Swapping side chains on a nanobody against a Floricoccus rhodanese domain

The most distinctive residue of this site was a leucine on one of the target's helices, ringed by side chains from the nanobody's loops and framework. The target was a rhodanese domain-containing protein from Floricoccus, possibly just one domain of it. Every structure and every effect on binding here came from computation, not experiment.

Target sequence: MIEQISTTDLENLINKDKDDSLIIVDVREPYEYEEGHIADSVNIPLNQLPLALESFEEDQNYYIICHLGQRSMHACNYLAANDIKTTNVIGGMEAWTGDIEIGNEY

Starting nanobody: EVQLVESGGGLVQPGGSLRLSCAASGGTPSRNTMGWFRQAPGKEREFVAAINLSDGDTAYADSVKGRFTISADNSKNTAYLQMNSLKPEDTAVYYCAKSRPKFKLDWGQGTLVTVSS

In silico complex, binder last:
């Protein structure tokens, strides 16, 4: 069973996260990420997840986002099949009203 | 910093086979997943196959299942992609990739595979 969170609740969690335990993973394509993404999120395009499994750590809380919530749910199911628990962000970047960064990794 | 060197690309007829190699050197020993991606002209880079060097687990794109086989030689830090039953749609530059910390990938320079009569 995949846990889900709204964009509003995610924004509240980000604002309260002081111990750096919350990591946002954006599974959109790089051009989508570069056009605007949640501050400090990591871009892992959906097709690269098979090479990223070892980078997921047990002490971190991972939130997976895409444009509308569909690709991110697919990512969550893939990760769960590999024993990695994550939370899907309902509504994706389409529903995001918080801070936006532009560009790649900076 | 990992260096990845691909080899084995070339021109082959439909139905033929090629074997790609990717030797990794340098970098940290804490990450063990290697894989292959490909990019055809005018298309986005797409995942082909991956192998975890520590336990041998593999993953494949649906488009190559049953035709391509990824394997590894841990003593040489090298991944191999056996490509059988090649189709014109497999024509692409094939890139080796290796996982590293913080969700990053290291990439090779690419090797061209052309499947054409």
């Amino acid at each position: 069973m995949i846990e889900q969170i709204s964009t509003t609740d995610l924004e509240n969690l980000i604002n309260k996260d002081k111990d750096d335990s919350l990591i946002i993973v954006d599974v959109r394509e790089p051009y989508e990420y570069e056009e605007g993404h949640i501050a400090d999120s990591v871009n892992i395009p959906l097709n690269q997840l098979p090479l990223a499994l070892e980078s997921f750590e047990e002490d971190q809380n991972y939130y997976i986002i895409c444009h509308l919530g569909q690709r991110s749910m697919h990512a969550c199911n893939y990760l769960a099949a590999n024993d990695i628990k994550t939370t899907n962000v309902i509504g994706g970047m389409e529903a995001w009203t918080g801070d936006i960064e532009i560009g790649n990794e900076y | 910093e990992v260096q990845l060197v691909e080899s084995g690309g070339g021109l082959v007829q439909p139905g033929g086979s090629l074997r790609l190699s990717c030797a990794a050197s340098g970098g940290t020993p804490s990450r063990n997943t290697m894989g292959w991606f490909r990019q055809a002209p005018g298309k986005e880079r797409e995942f082909v196959a991956a192998i975890n060097l520590s336990d041998g687990d593999t993953a494949y794109a649906d488009s190559v299942k049953g035709r391509f086989t990824i394997s590894a030689d841990n003593s040489k830090n090298t991944a191999y992609l056996q490509m059988n039953s090649l189709k014109p749609e497999d024509t692409a530059v094939y890139y080796c990739a290796k996982s590293r910390p913080k969700f990053k990938l290291d990439w090779g320079q690419g090797t061209l595979v052309t499947v054409s009569s």

Numbering runs sequentially along each chain and follows no antibody scheme. At the start, that leucine, the target's Leu51, touched the binder's Thr33, Phe37, Phe47, Ala50 and Leu105. The target's Glu54 made hydrogen bonds with CDR1 and with Ser99 of CDR3. Every swap below was on the binder and was made on the current lead, initially the starting nanobody.

Relative to the starting design, Asn52→Arg with Leu105→Asn was predicted to bind far worse. Asn52 in CDR2 had only grazed the target's Glu54, while Leu105 in CDR3 had rested against the target's Gln48 and Leu51. The variant had no reliable modelled pose. Losing a greasy contact to a polar amide was a plausible cause, but the bulky new arginine could also have contributed.

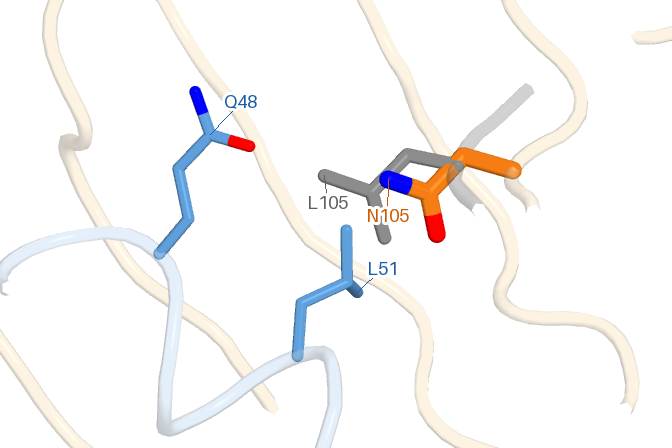
Leu105→Asn beside the target's Gln48 and Leu51, with the old side chain gray, the new one orange and target residues blue. Only one of the repeated predictions is pictured each time, with dashes for its possible hydrogen bonds; some don't hold up in repeat predictions, and the text doesn't count them.

For the Phe103→Tyr variant, predicted affinity declined sharply. This CDR3 phenylalanine had lain against the target's Val42, Ile44, Ser55 and Phe56, with its backbone hydrogen-bonded to Ser55. With tyrosine, no dependable complex emerged. I suspect the mostly hydrophobic patch had little to offer a hydroxyl, which is costly to bury without a partner.

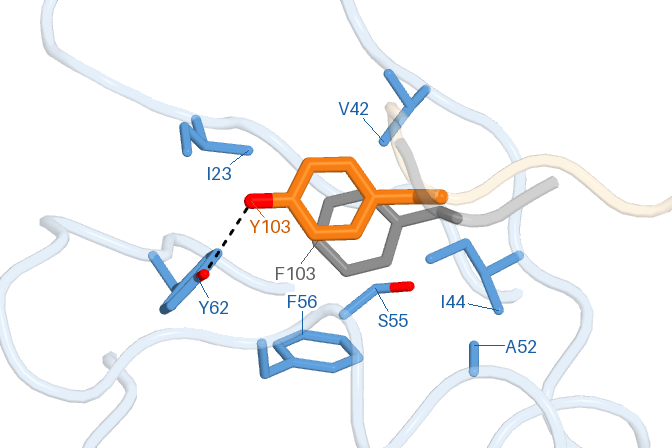
Phe103→Tyr among the target's Val42, Ile44, Ser55 and Phe56.

Thr33→His together with Phe103→Tyr fell far behind the lead in predicted binding. Thr33 in CDR1 had touched the target's Leu51 and hydrogen-bonded to Glu54 through both backbone and side chain. The pose was again uncertain, and since the tyrosine alone had done as much, this said little about histidine.

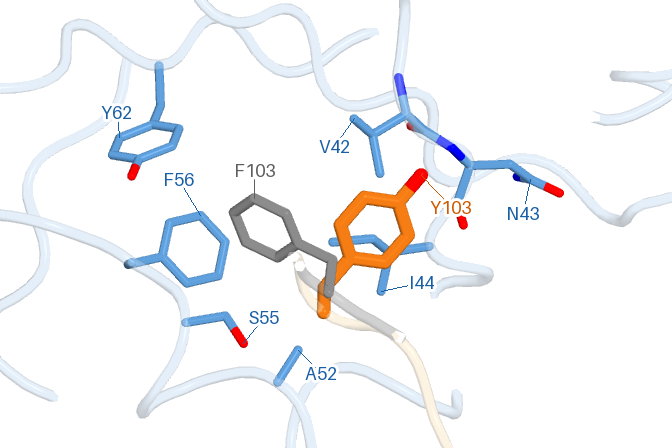
Phe103→Tyr near the target's Val42, Ile44 and Phe56, with the variant laid onto the earlier design's pose.

Compared with the lead, Pro101→Glu was predicted to bind better. Neither residue kept a steady contact with the target from this spot in CDR3, so the contacts did not explain the gain. Removing proline frees the backbone and glutamate adds a negative charge, and either might have mattered. Glu101 was carried forward in the new lead.

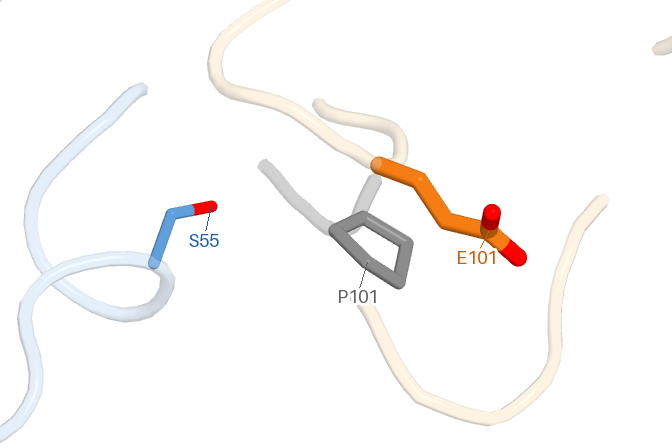
Pro101→Glu with the target's Ser55.

With Thr33→Val, computed affinity dropped steeply. Valine has nearly threonine's shape, but carries a methyl in place of the hydroxyl. It could in principle have kept the packing on the target's Leu51, but not the side-chain hydrogen bond to Glu54. The variant could not be placed with confidence, which suggested that this bond helped anchor CDR1.

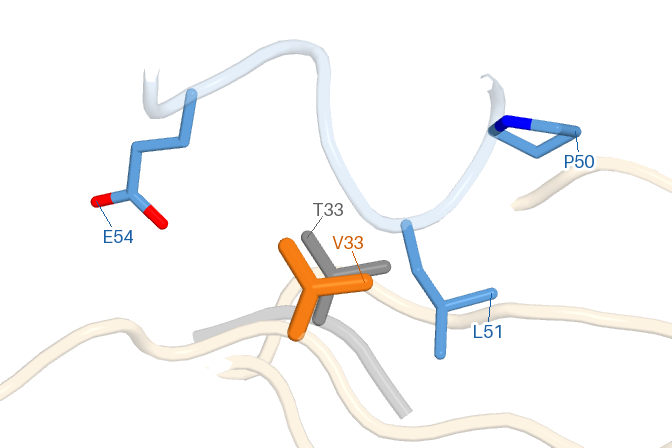
Thr33→Val next to the target's Pro50, Leu51 and Glu54.

Phe103→Tyr, now on the Glu101 background, underperformed the lead in the prediction. This time the tyrosine settled against the target's Val42, Ile44, Ser55 and Phe56, just as phenylalanine had. It gained no hydrogen bond there, consistent with a hydroxyl that brought a cost and no return.

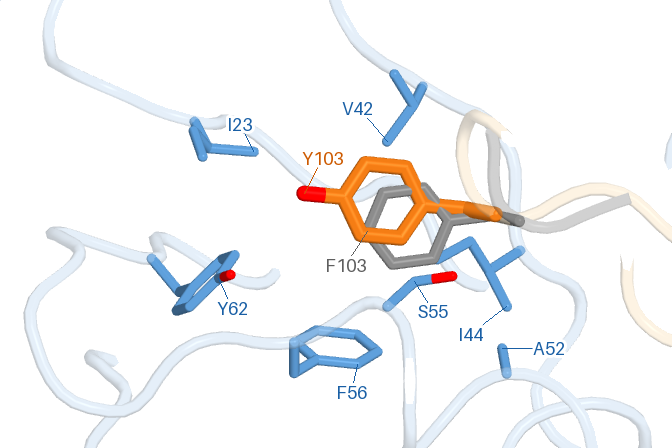
Phe103→Tyr with the target's Val42, Ile44, Ser55 and Phe56.

Against the current lead, Ala97→Val was expected to bind worse. Alanine, at the base of CDR3, had hardly reached the target's Leu51. Valine packed against it, but the binder's framework Phe47 lost touch with the target's Asn47. The added bulk may have nudged an already snug interface out of position.

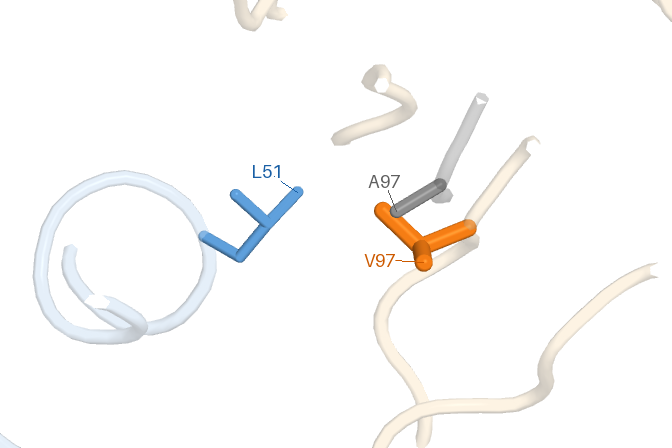
Ala97→Val beside the target's Leu51.

For the Lys104→Arg variant, predicted affinity improved greatly. The CDR3 lysine had formed a salt bridge with the target's Glu105. Arginine instead hydrogen-bonded to the backbone of the target's Asn104, and both packed against and hydrogen-bonded to the target's Tyr106. The binder's Lys102 joined in, lying against Tyr106 and making hydrogen bonds with it that involved each residue's backbone. A flat guanidinium group can donate several hydrogen bonds while resting on a ring, which probably helped secure the target's C-terminal end. The lead now carried Glu101 and Arg104.

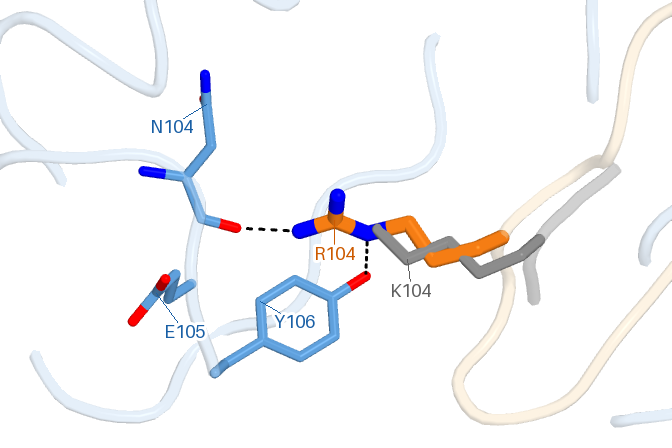
Lys104→Arg with the target's Asn104, Glu105 and Tyr106.

Leu105→Glu came in below the lead for modelled binding. Glutamate still touched the target's Leu51 and traded packing on Gln48 for a hydrogen bond, while the binder's Trp107 picked up contact with Gln48. However, the binder's Phe47 and Ala50 came away from Leu51, and its Phe37 from the target's Asn47. A charge at the edge of this hydrophobic cluster seemed to loosen more than the new bond repaid.

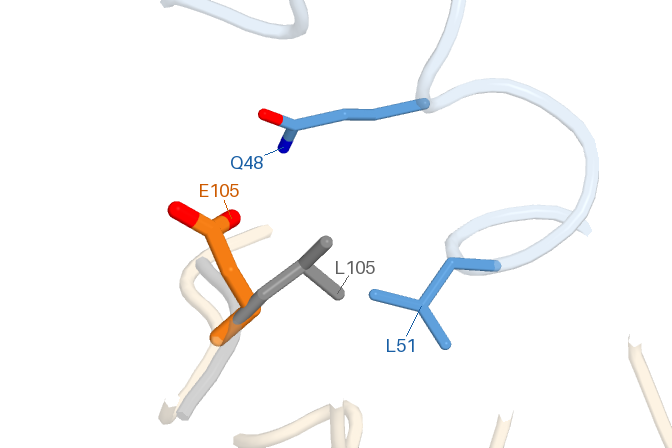
Leu105→Glu beside the target's Gln48 and Leu51.

Relative to the lead, Arg104→Met was predicted to bind much worse. Methionine held no lasting contact where arginine had engaged the target's Asn104 and Tyr106, and the binder's Lys102 lost its hydrogen bonds to Tyr106. A long, flexible side chain apparently was not enough without the polar tip.

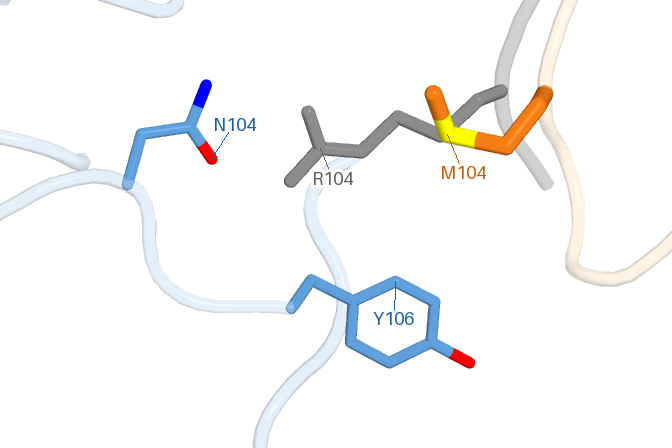
Arg104→Met near the target's Asn104 and Tyr106.

With Leu105→Phe, expected affinity fell a long way. The ring kept leucine's contacts with the target's Gln48 and Leu51 and also reached Ala52, and the binder's Trp107 again met Gln48. Elsewhere, the binder's Ala50 left Leu51, its Asn32 lost a backbone hydrogen bond to Glu54, and its Arg31 lost a hydrogen bond that the lead made to Ser55. The larger side chain may have acted as a wedge, lifting CDR1 and CDR2 from the target.

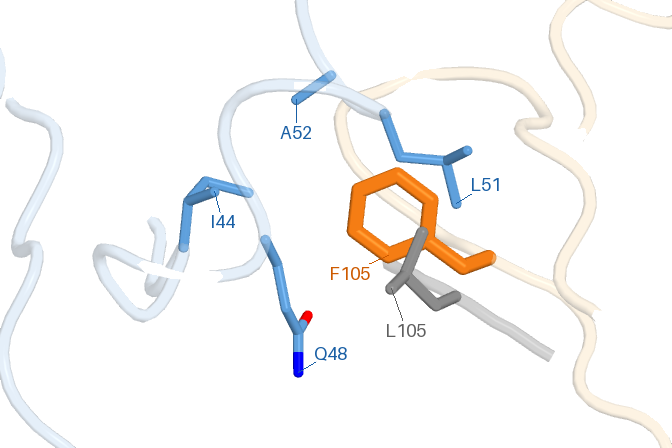
Leu105→Phe among the target's Ile44, Gln48, Leu51 and Ala52.

Arg104→Tyr trailed the lead by a wide margin in predicted binding. An aromatic ring could conceivably have stacked on the target's Tyr106, but this one found no stable contact. The binder's Lys102 also lost both its packing and its hydrogen bonds there, suggesting that it relied on its arginine neighbour.

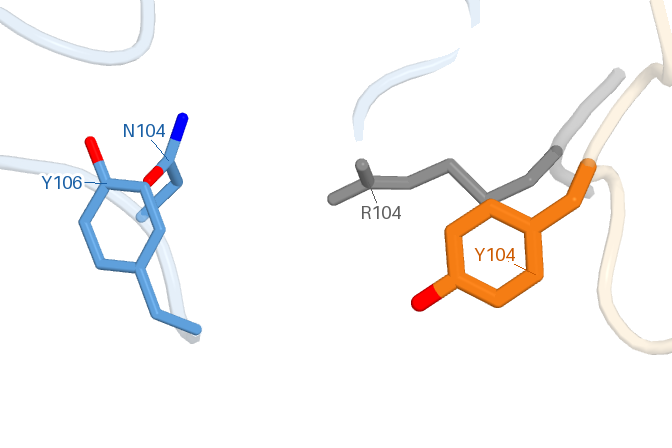
Arg104→Tyr near the target's Asn104 and Tyr106.

Next to the lead, Phe103→Ile was computed to bind far worse. No trustworthy pose replaced the one with phenylalanine spread over the target's Val42, Ile44, Ser55 and Phe56. Isoleucine is hydrophobic too, but shorter and branched near the backbone. Taken with tyrosine, this implied a preference for a broad, flat and wholly nonpolar ring.

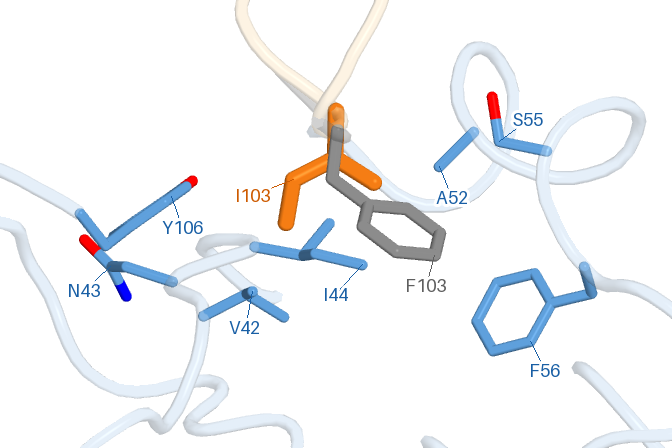
Phe103→Ile near the target's Val42, Ile44 and Phe56, with the variant laid onto the earlier design's pose.

For the variant combining Arg104→Asn and Leu105→Asp, computed affinity declined heavily. Short polar side chains replaced both the arginine that reached the target's Asn104 and Tyr106 and the leucine that covered its Gln48 and Leu51. The binding pose was unresolved, and the blame could not be divided between the swaps.

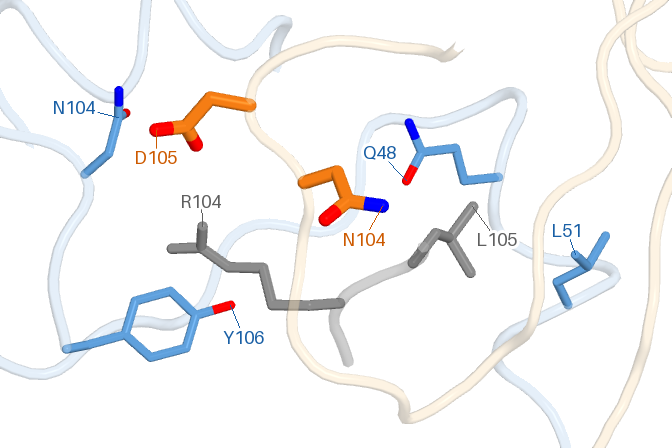
Arg104→Asn and Leu105→Asp with the target's Gln48, Leu51, Asn104 and Tyr106, with the variant laid onto the earlier design's pose.

Ala97→Thr paired with Arg104→Ser was predicted to underperform the lead badly. This pair also gave no convincing pose. Threonine added a branch near the target's Leu51, much as valine had, and serine was presumably too short to reproduce arginine's contacts with the target's Asn104 and Tyr106. Either or both could have been responsible.

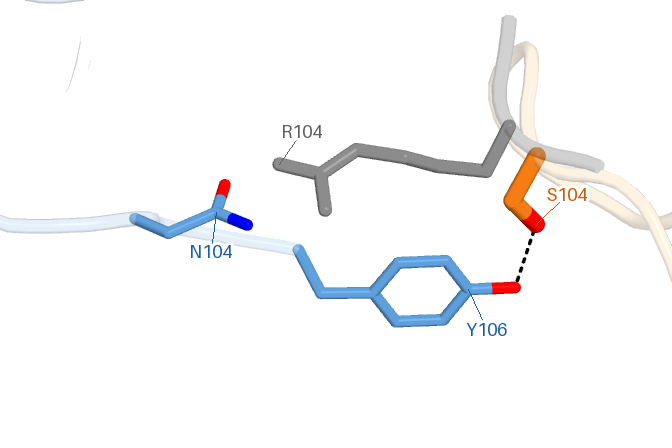
Arg104→Ser near the target's Asn104 and Tyr106.

Compared with the lead, Arg104→Thr was expected to bind far more weakly. Threonine made no persistent contact with the target. The binder's Lys102 lost its packing on the target's Tyr106 and its hydrogen bond to that residue's backbone, and the binder's Arg31 let go of Ser55. A hydroxyl so close to the main chain seemed no substitute for arginine's reach.

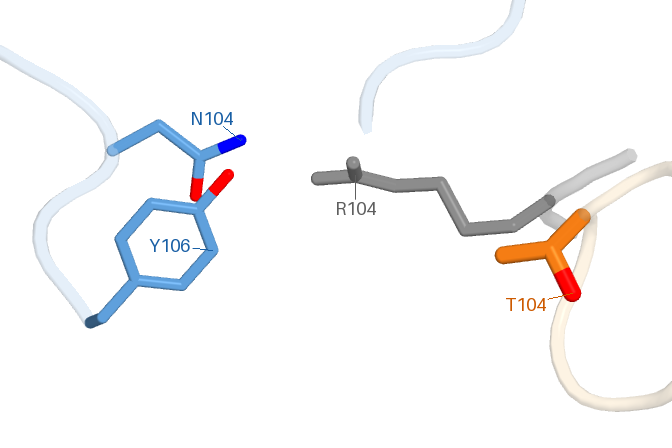
Arg104→Thr near the target's Asn104 and Tyr106.

For the Arg31→Lys plus Asn32→His variant, predicted affinity improved. In CDR1, lysine stayed against the target's Glu54 but lacked arginine's hydrogen bond to Ser55. Histidine kept the backbone hydrogen bond to Glu54, which needs no particular side chain. With no contact gained, the reason was unclear, and neither swap could be credited alone. Both joined Glu101 and Arg104 in the lead.

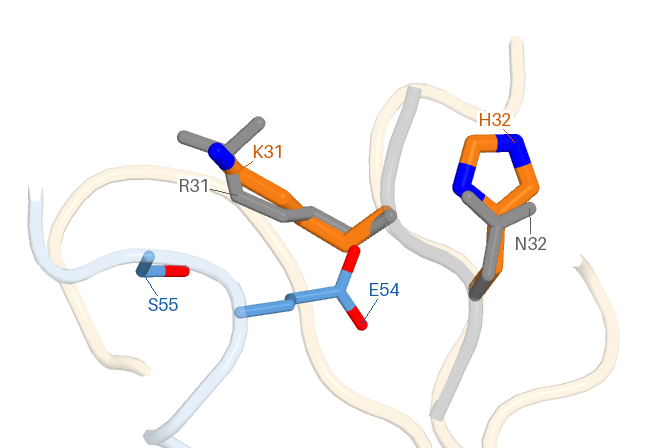
Arg31→Lys and Asn32→His beside the target's Glu54 and Ser55.

Met34→Phe roughly matched the lead in modelled binding. Old and new side chains alike only brushed the target's Leu51. This CDR1 position usually points into the nanobody's own core, which may be why the swap mattered so little. The lead kept its methionine.

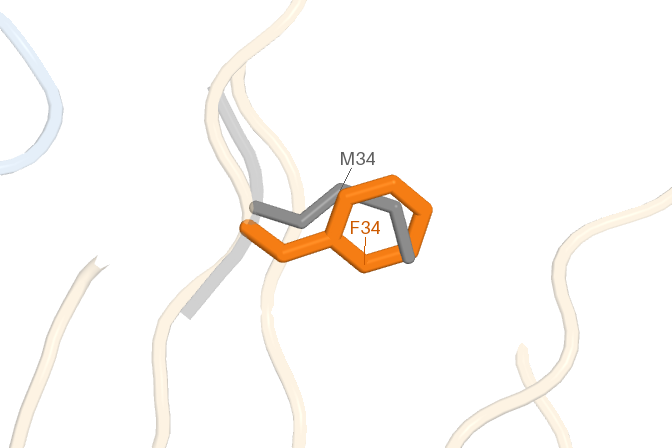
Met34→Phe, with no target residue close enough to be drawn.

The best design overall therefore carried Arg31→Lys, Asn32→His, Pro101→Glu and Lys104→Arg. It was predicted to bind far better than the starting nanobody, with a confidently modelled interface.

Final nanobody: EVQLVESGGGLVQPGGSLRLSCAASGGTPSKHTMGWFRQAPGKEREFVAAINLSDGDTAYADSVKGRFTISADNSKNTAYLQMNSLKPEDTAVYYCAKSREKFRLDWGQGTLVTVSS

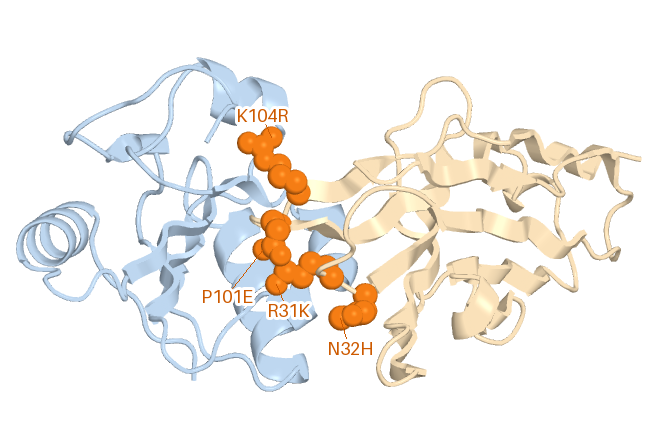
The whole final complex, with the target pale blue, the binder pale orange and side chains that differ from the start as orange spheres.

For this target, the predictions favored a close hydrophobic fit around its Leu51, supplied by the binder's Phe37, Phe47, Ala50 and Leu105, with the binder's Arg45 backbone bonded to the target's Asn47 nearby. They favored a small hydroxyl-bearing threonine at binder position 33, holding the target's Glu54 alongside Ser99 and the CDR1 backbone. The target's Val42, Ile44 and Phe56 patch was best served by phenylalanine at binder position 103. The target's C-terminal Asn104 and Tyr106 were best served by arginine at binder position 104, supported by Lys102. Glu101 and the Lys31 and His32 pair were also preferred, for reasons the contacts left open.

The predictions argued against removing the hydroxyl at binder position 33, adding bulk at 97, adding a hydroxyl or dropping the ring at 103, replacing arginine at 104, and putting a negative charge or an aromatic ring at 105. Around the target's Leu51 especially, they favored preserving the existing fit over adding a local contact that cost others elsewhere.